The starting design is a nanobody of 119 residues that sits against a largely helical surface of its target, thioredoxin-like protein 4B isoform X2 from Boreoeutheria.

Target sequence: MSFLLPKLTSKKEVDQAIKSTAEKVLVLRFGREEDPVCLQLDDILSKTSSGLSKMAAIYLVDVDRTPVYTHYFDISYIPSTVFFFNGQHMKVDYGNSQH

Starting design: QLQLVESGGGLVQPGGSLRLSCEASGFTVSSYAMGWYRQAPGKQRELVAFIKKKGSTRYADSVKGRFTISRDNAKNTVYLQMNSLRPEDTAIYYCAAHEFYGRDFTDYWGKGTPVTVSS

Folding the sequences together gives this model.
Amino acid sequence: MSFLLPKLTSKKEVDQAIKSTAEKVLVLRFGREEDPVCLQLDDILSKTSSGLSKMAAIYLVDVDRTPVYTHYFDISYIPSTVFFFNGQHMKVDYGNSQH
Amino acid sequence: QLQLVESGGGLVQPGGSLRLSCEASGFTVSSYAMGWYRQAPGKQRELVAFIKKKGSTRYADSVKGRFTISRDNAKNTVYLQMNSLRPEDTAIYYCAAHEFYGRDFTDYWGKGTPVTVSS
């Protein structure tokens, strides 16, 4: 089950995915299907999804069709990823001042 | 009960200005992200302006620099100041209160106020 990731194209669908995903990390990738960088990330996420399906759910969010969420999360570049657990936004910080 | 009521729409000439108001009752506007939407005949509803709980604002590219969303918590009201109006801005304007991924998932919508930009 690693070949197709589900797509979300509205605020309602995003809200439903967040509410319906329990006991897993929810990964929302904001982007566009045809964007070359999104395609590279989506390939990685698809392979990861098959290996971690019990622990994570991954959705591809169309940044153009979800302007409310695009504005809400200040999505200014694609791809962007946003994480949830049990309906709560997870702040993930990979930043390192050494770089 | 819980409602949003828009006002301030009307007929205006190109280049003119209007200020829309959206008064909330039954809930506090500062507890929600608030948005102004518009829908022209035969088109899908479009988000034009958005203000977060903390007060930061975002705009659709088509209105950036011309429209300003603001909030008066004491009056429990959200405003849309529309300047340099164009015929393309003609639409019914709706106010909405959004809750994101919260416990209730409740969005509130006004009934709309019409704006016509025409000579």

Residues are numbered sequentially along each chain, not by an antibody scheme. The binder's framework residue Leu47 and its CDR2 loop lie along the target's stretch from Pro67 to Asp74. CDR3 shares part of that stretch and also reaches the target helix bearing Lys11, Asp15, Ile18 and Lys19. All structures and binding outcomes here are computed predictions, not measurements. Each round mutates the best design so far, called the incumbent, and is compared with it.

## Round 1: K52R/F100L

The binder's Lys52 forms a salt bridge with the target's Asp74 and hydrogen-bonds to the backbone of His71 and Tyr72, while Phe100 rests against the target's Lys11, Val68, Tyr69 and Tyr72. The model says K52R/F100L weakens the interface. The variant has no reliable pose. Arginine keeps the charge, so the lost aromatic ring is the likelier cause, but the pair does not separate the effects.

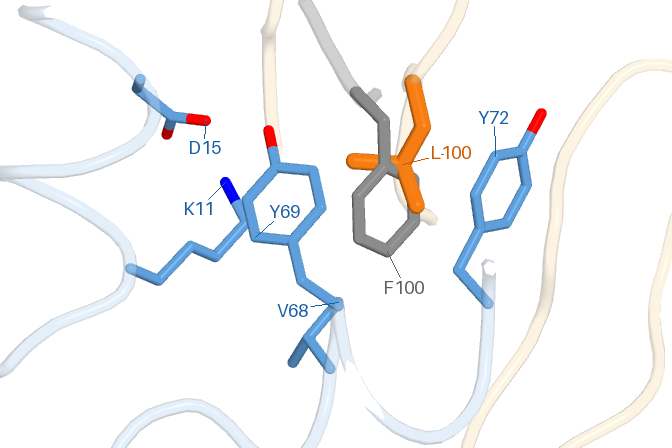
F100L near the target's Lys11, Val68, Tyr69 and Tyr72, with the old side chain gray, the new one orange and target residues blue. Throughout, dashed lines are the polar contacts of just the one model drawn; the text counts only contacts that most of the models share.

## Round 2: F100D

Aspartate replaces the binder's Phe100, the ring lying against the target's Lys11, Val68, Tyr69 and Tyr72. What F100D produces is weaker predicted binding, with no dependable placement on the target. Burying a carboxylate among valine and tyrosine side chains probably costs more than the nearby lysine can repay.

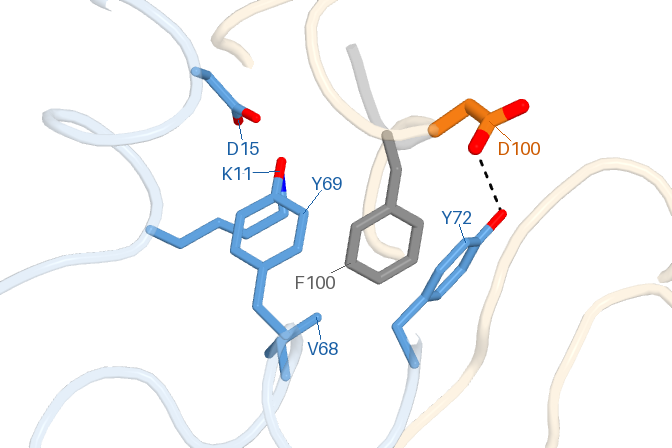
F100D beside the target's Lys11, Asp15, Val68, Tyr69 and Tyr72.

## Round 3: F100Q/F105Y

The same ring gives way to glutamine, and the binder's Phe105, which touches the target's Asp15 and Lys19, becomes tyrosine. F100Q/F105Y is expected to make the binder inferior to the incumbent. Its pose is uncertain. A neutral amide may be a poor substitute for a ring, although this round alone cannot clear the tyrosine.

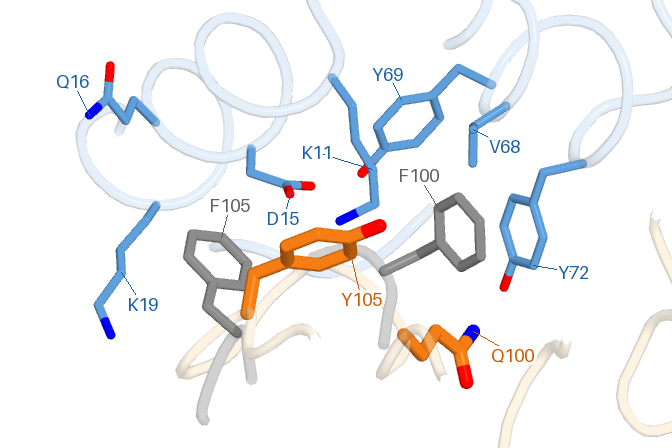
F100Q/F105Y laid onto the earlier design's pose, near the target's Asp15, Lys19, Tyr69 and Tyr72.

## Round 4: F105Y

Here the only change is a hydroxyl on the binder's Phe105, next to the target's Asp15 and Lys19. The predicted binding outlook for F105Y is neutral, and it is not kept. Tyr105 retains both neighbors and adds the target's Gln16. The binder's Tyr101 gains a backbone hydrogen bond to Asp15 but leaves the target's His89. This tolerance points to F100Q as the cause of the previous loss.

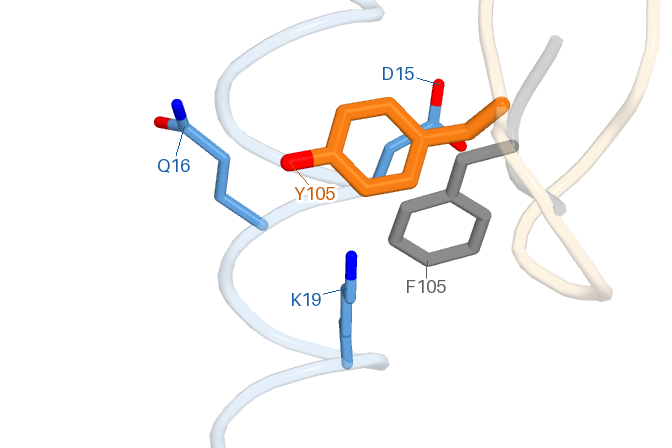
F105Y beside the target's Asp15, Gln16 and Lys19.

## Round 5: S31N/Y101A

The binder's Ser31, in CDR1, has no lasting contact, whereas its Tyr101 lies against the target's Ile18, Tyr72, Phe73, Phe84 and His89. The modeled complex suggests that S31N/Y101A hardly changes binding, so the incumbent stays. Asn31 is also unengaged, and Ala101 only grazes the target's Gly87. The contacts do not explain why so large a ring can be spared.

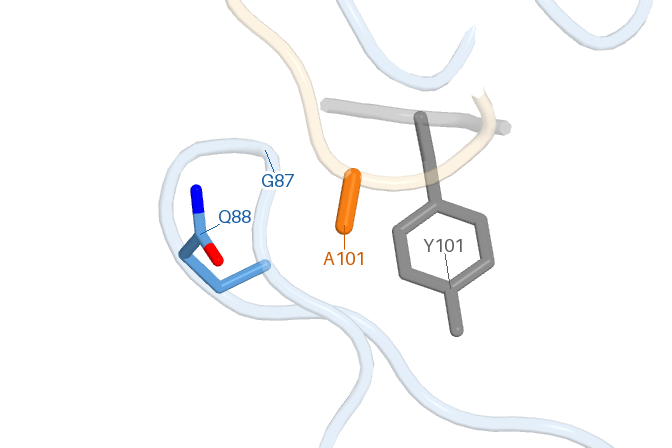
Y101A, with the old binder laid onto the new pose, near the target's Gly87 and Gln88.

## Round 6: R58G/H98N

In CDR2, Arg58 leans on the target's His71 and pairs with Asp74. In CDR3, His98 touches the target's Lys11 and Val68. The predicted outcome of R58G/H98N is a loss of affinity. No trustworthy pose emerges, and since both mutations shrink contacting side chains, either could be responsible.

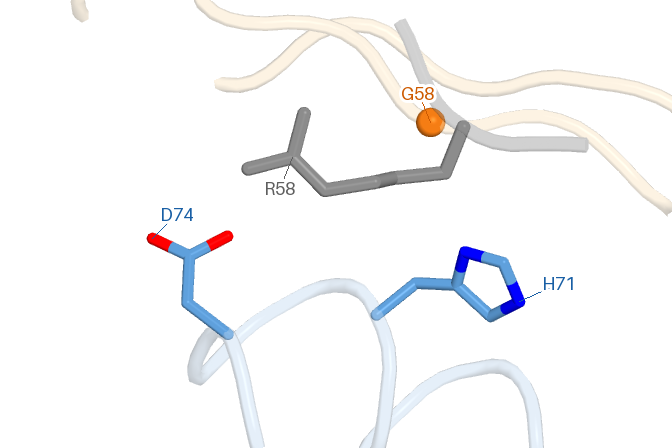
R58G near the target's His71 and Asp74.

## Round 7: R58G/D107E

The binder's Arg58 again gives up the side chain that meets His71 and Asp74. Its Asp107, which touches the target's Lys11 and forms a salt bridge with it, grows by one methylene. The model says R58G/D107E greatly strengthens the interface, and this variant becomes the incumbent.

Gly58 merely brushes His71, Glu107 keeps the salt bridge, and the pose shifts. The binder's Ala33 now touches the target's Tyr72, its Glu99 hydrogen-bonds to that tyrosine, and its Phe100 reaches the target's Ile18. In exchange, His98 and Phe100 leave the target's Val68, and Lys52 loses its bond to the Tyr72 backbone. Less bulk in CDR2 and a longer acid in CDR3 may together allow a better seating, but neither mutation can be credited alone.

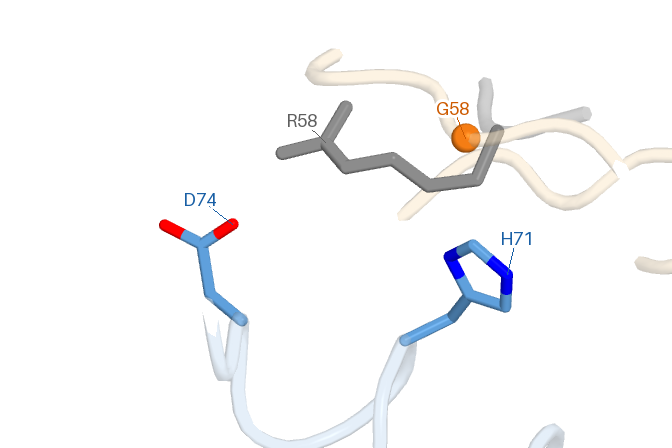
R58G beside the target's His71 and Asp74.

## Round 8: K52R

In the shifted pose, the binder's Lys52 touches the target's Tyr72 and forms a salt bridge with Asp74. What K52R produces is tighter predicted binding, and it is carried forward with R58G/D107E. Arg52 keeps the bridge and trades the Tyr72 contact for a hydrogen bond to the backbone of the target's His71. Its broad guanidinium group is probably better at serving a carboxylate and a carbonyl together. This adds to the suspicion on F100L in round 1, although the pose then was different.

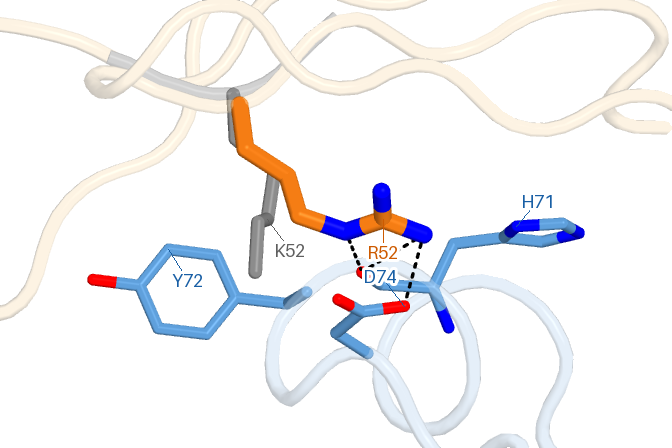
K52R among the target's His71, Tyr72 and Asp74.

## Round 9: R103I

Arg103 in CDR3 lies along the target's Ile18, Lys19 and Ala22, hydrogen-bonding to the backbone of Ile18 and Lys19. R103I is expected to leave the binder on par with the incumbent, and it is not adopted. Isoleucine keeps the packing without the hydrogen bonds. Elsewhere, the target's Val68 exchanges the binder's Tyr37 for His98, and Glu107 settles against the target's Lys11. Nonpolar contact may be enough at position 103.

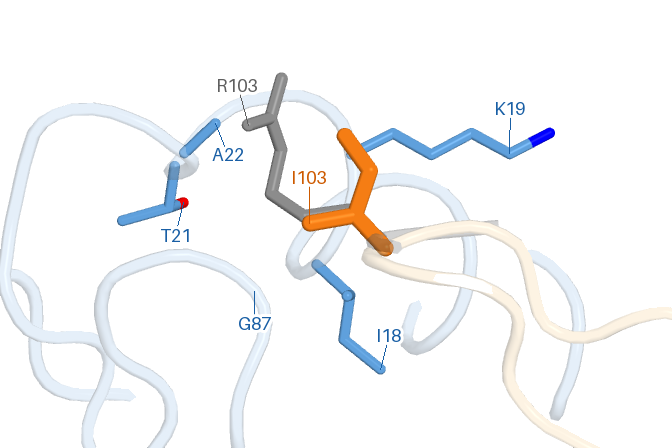
R103I against the target's Ile18, Lys19 and Ala22.

## Round 10: Y59H

Tyr59 in CDR2 only skims the target's His71. The computed binding outlook for Y59H is neutral, and the incumbent stands. His59 makes the same glancing contact, so the position is probably too peripheral for this exchange to matter.

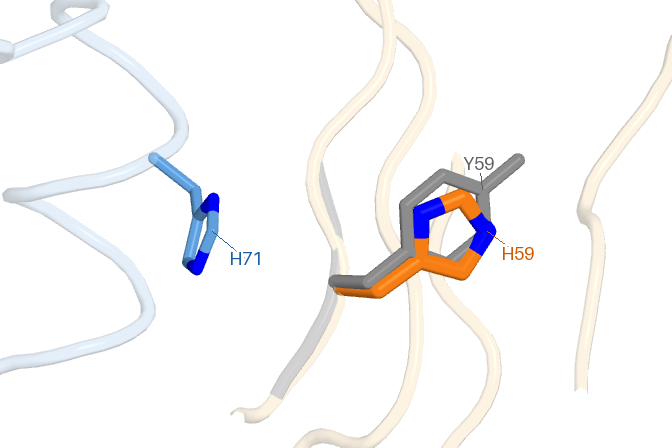
Y59H near the target's His71.

## Round 11: R52H

The binder's Arg52 links the target's Asp74 and the backbone of His71. The modeled complex suggests that R52H loosens binding. Histidine hydrogen-bonds to the target's backbone at His71 and Tyr72 and touches Tyr72 and Asp74, but it forms no salt bridge. The added contacts of a mostly neutral ring apparently cannot replace a positive charge beside Asp74.

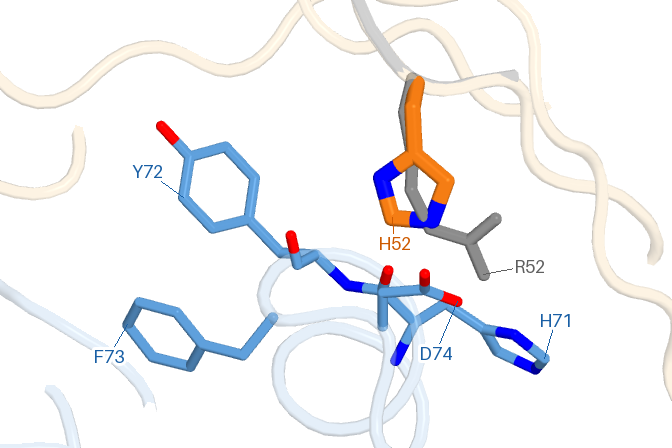
R52H beside the target's His71, Tyr72, Phe73 and Asp74.

## Round 12: F100S/G102K

In the incumbent, Phe100 nestles among the target's Ile18, Tyr69, Tyr72, Phe73, Phe84 and His89, much the same site that Tyr101 holds in the starting design. The binder's Gly102 just reaches the target's Gly87. The predicted outcome of F100S/G102K is a large loss of affinity, with no reliable pose. Serine would leave this hydrophobic pocket unfilled, and lysine might crowd its rim, though their shares are unknown.

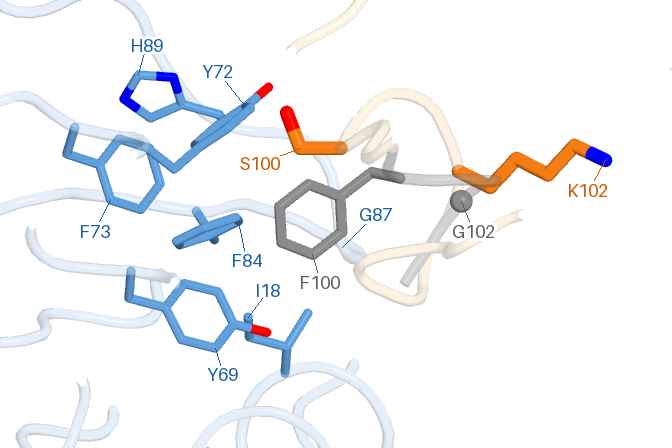
F100S/G102K near the target's Ile18, Tyr72, Phe73, Phe84 and Gly87.

## Round 13: R52Y/G102N

Tyrosine replaces the binder's Arg52, partner of the target's Asp74 and His71, and asparagine replaces Gly102 beside the target's Gly87. The model says R52Y/G102N severely weakens the interface. The variant cannot be placed with confidence. The lost charge is a plausible cause, and the CDR3 loop may also need the flexibility of glycine.

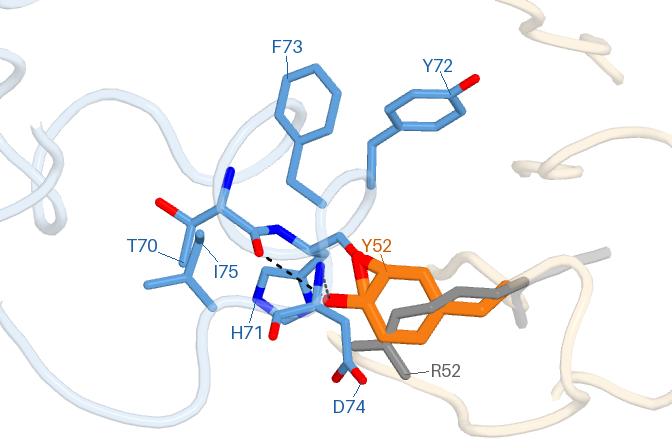
R52Y near the target's His71, Tyr72 and Asp74.

## Round 14: A33M/R52Y

Ala33 in CDR1, which touches the target's Tyr72, becomes methionine, while tyrosine again replaces the arginine paired with Asp74. What A33M/R52Y produces is far weaker predicted binding.

Met33 touches the target's His71 and Tyr72, Tyr52 hydrogen-bonds to Asp74 and the His71 backbone, and the binder's His98 regains Val68. Yet the salt bridge is gone, and the binder's Phe50 loses Tyr72. The missing charge and crowding by methionine may both contribute. New contacts need not be worth as much as those they displace.

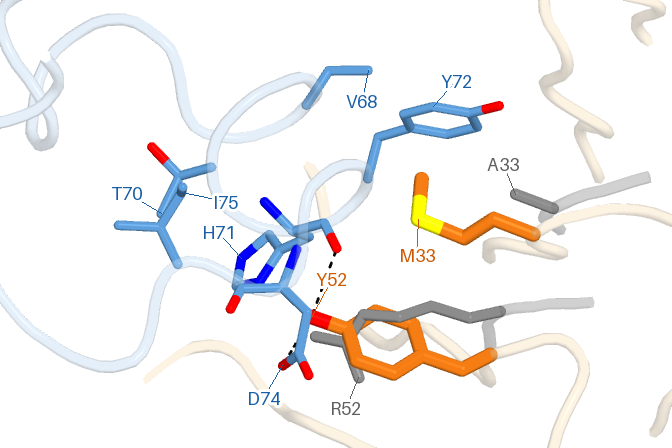
A33M/R52Y among the target's Val68, His71, Tyr72 and Asp74.

## Round 15: F105W

The binder's Phe105 now lies against the target's Lys11, Val68, Tyr69 and Tyr72, where Phe100 sits in the starting design. F105W is expected to bind on par with the incumbent and is not retained. Tryptophan keeps the same neighbors, suggesting that the site accepts a larger ring without rewarding it.

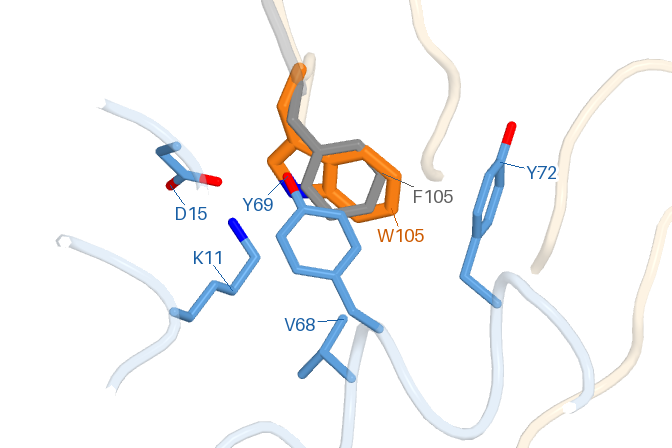
F105W against the target's Lys11, Val68, Tyr69 and Tyr72.

## Round 16: G58M/E107Y

The binder's Gly58 scarcely meets the target's His71, and its Glu107 forms the salt bridge with Lys11. The predicted binding outlook for G58M/E107Y is strongly negative. No dependable pose remains. Tyrosine cannot preserve the ion pair, and renewed bulk at position 58 may obstruct the shifted seating, but neither effect is isolated.

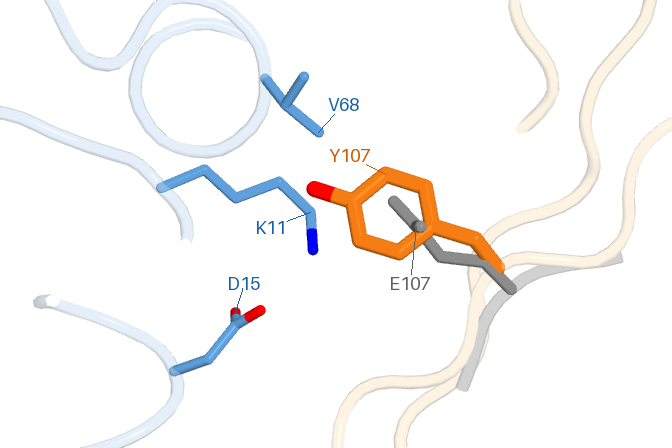
E107Y laid onto the earlier design's pose, near the target's Lys11, Asp15 and Val68.

## Round 17: R52E/F100L

These mutations reverse the charge of the binder's Arg52, which faces the target's Asp74, and shrink its Phe100 in the pocket around Phe73 and Phe84. The modeling suggests that R52E/F100L loosens binding greatly, leaving the pose unresolved. Glutamate would probably repel Asp74, and leucine may fill the aromatic pocket less well.

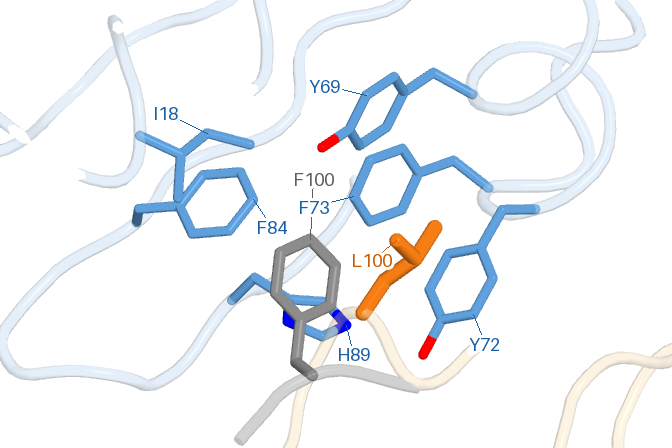
F100L laid onto the earlier design's pose, among the target's Ile18, Tyr69, Tyr72, Phe73 and Phe84.

## Round 18: F50S/F100V

The binder's Phe50 covers the target's His71 and Tyr72, while its Phe100 fills the pocket that Tyr72 also lines. The predicted outcome of F50S/F100V is a large loss of affinity. With no credible pose to inspect, the likely explanation is that these small side chains jointly surrender too much aromatic packing.

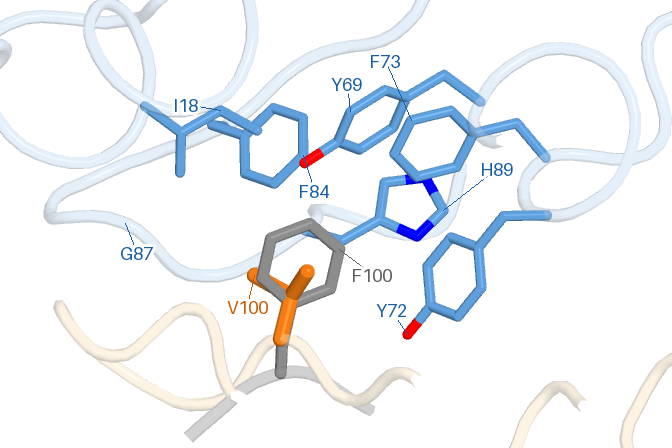
F100V near the target's Ile18, Tyr72, Phe73, Phe84 and His89.

## The final design

The best design overall is the incumbent from round 8, carrying K52R/R58G/D107E. It is predicted to bind far better than the starting design, and its interface is modeled with confidence.

Final design: QLQLVESGGGLVQPGGSLRLSCEASGFTVSSYAMGWYRQAPGKQRELVAFIRKKGSTGYADSVKGRFTISRDNAKNTVYLQMNSLRPEDTAIYYCAAHEFYGRDFTEYWGKGTPVTVSS

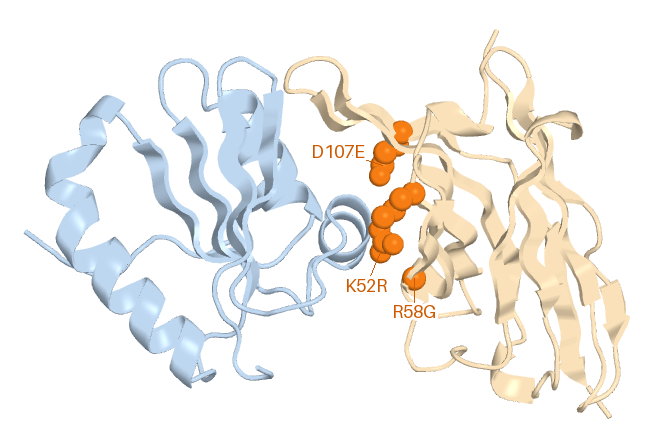
The final complex, with the target pale blue, the binder pale orange and the side chains that differ from the start as orange spheres.

The predictions favor an aromatic core around the target's Tyr72. The binder's Phe100 fills the pocket that includes Ile18, Phe73 and Phe84, its Phe50 covers His71 and Tyr72, and its Phe105, for which tryptophan serves about equally, lies on Val68 and Tyr69. The binder's Ala33, Tyr37, Leu47 and Glu99 support this core.

Around it, they favor complementary charges: arginine at binder position 52 for the target's Asp74, and an acid at 107 for Lys11, best seen as glutamate together with glycine at 58. The binder's Asp104 also pairs with the target's Lys19, though its worth is untested. Binder position 103 accepts isoleucine, and 59 accepts histidine.

The clearest things to avoid are losing the positive charge at 52 and replacing the ring at 100, especially with a polar side chain. On the weaker evidence of paired mutations, the predictions also favor keeping positions 33, 58 and 102 small, 50 aromatic and 107 acidic.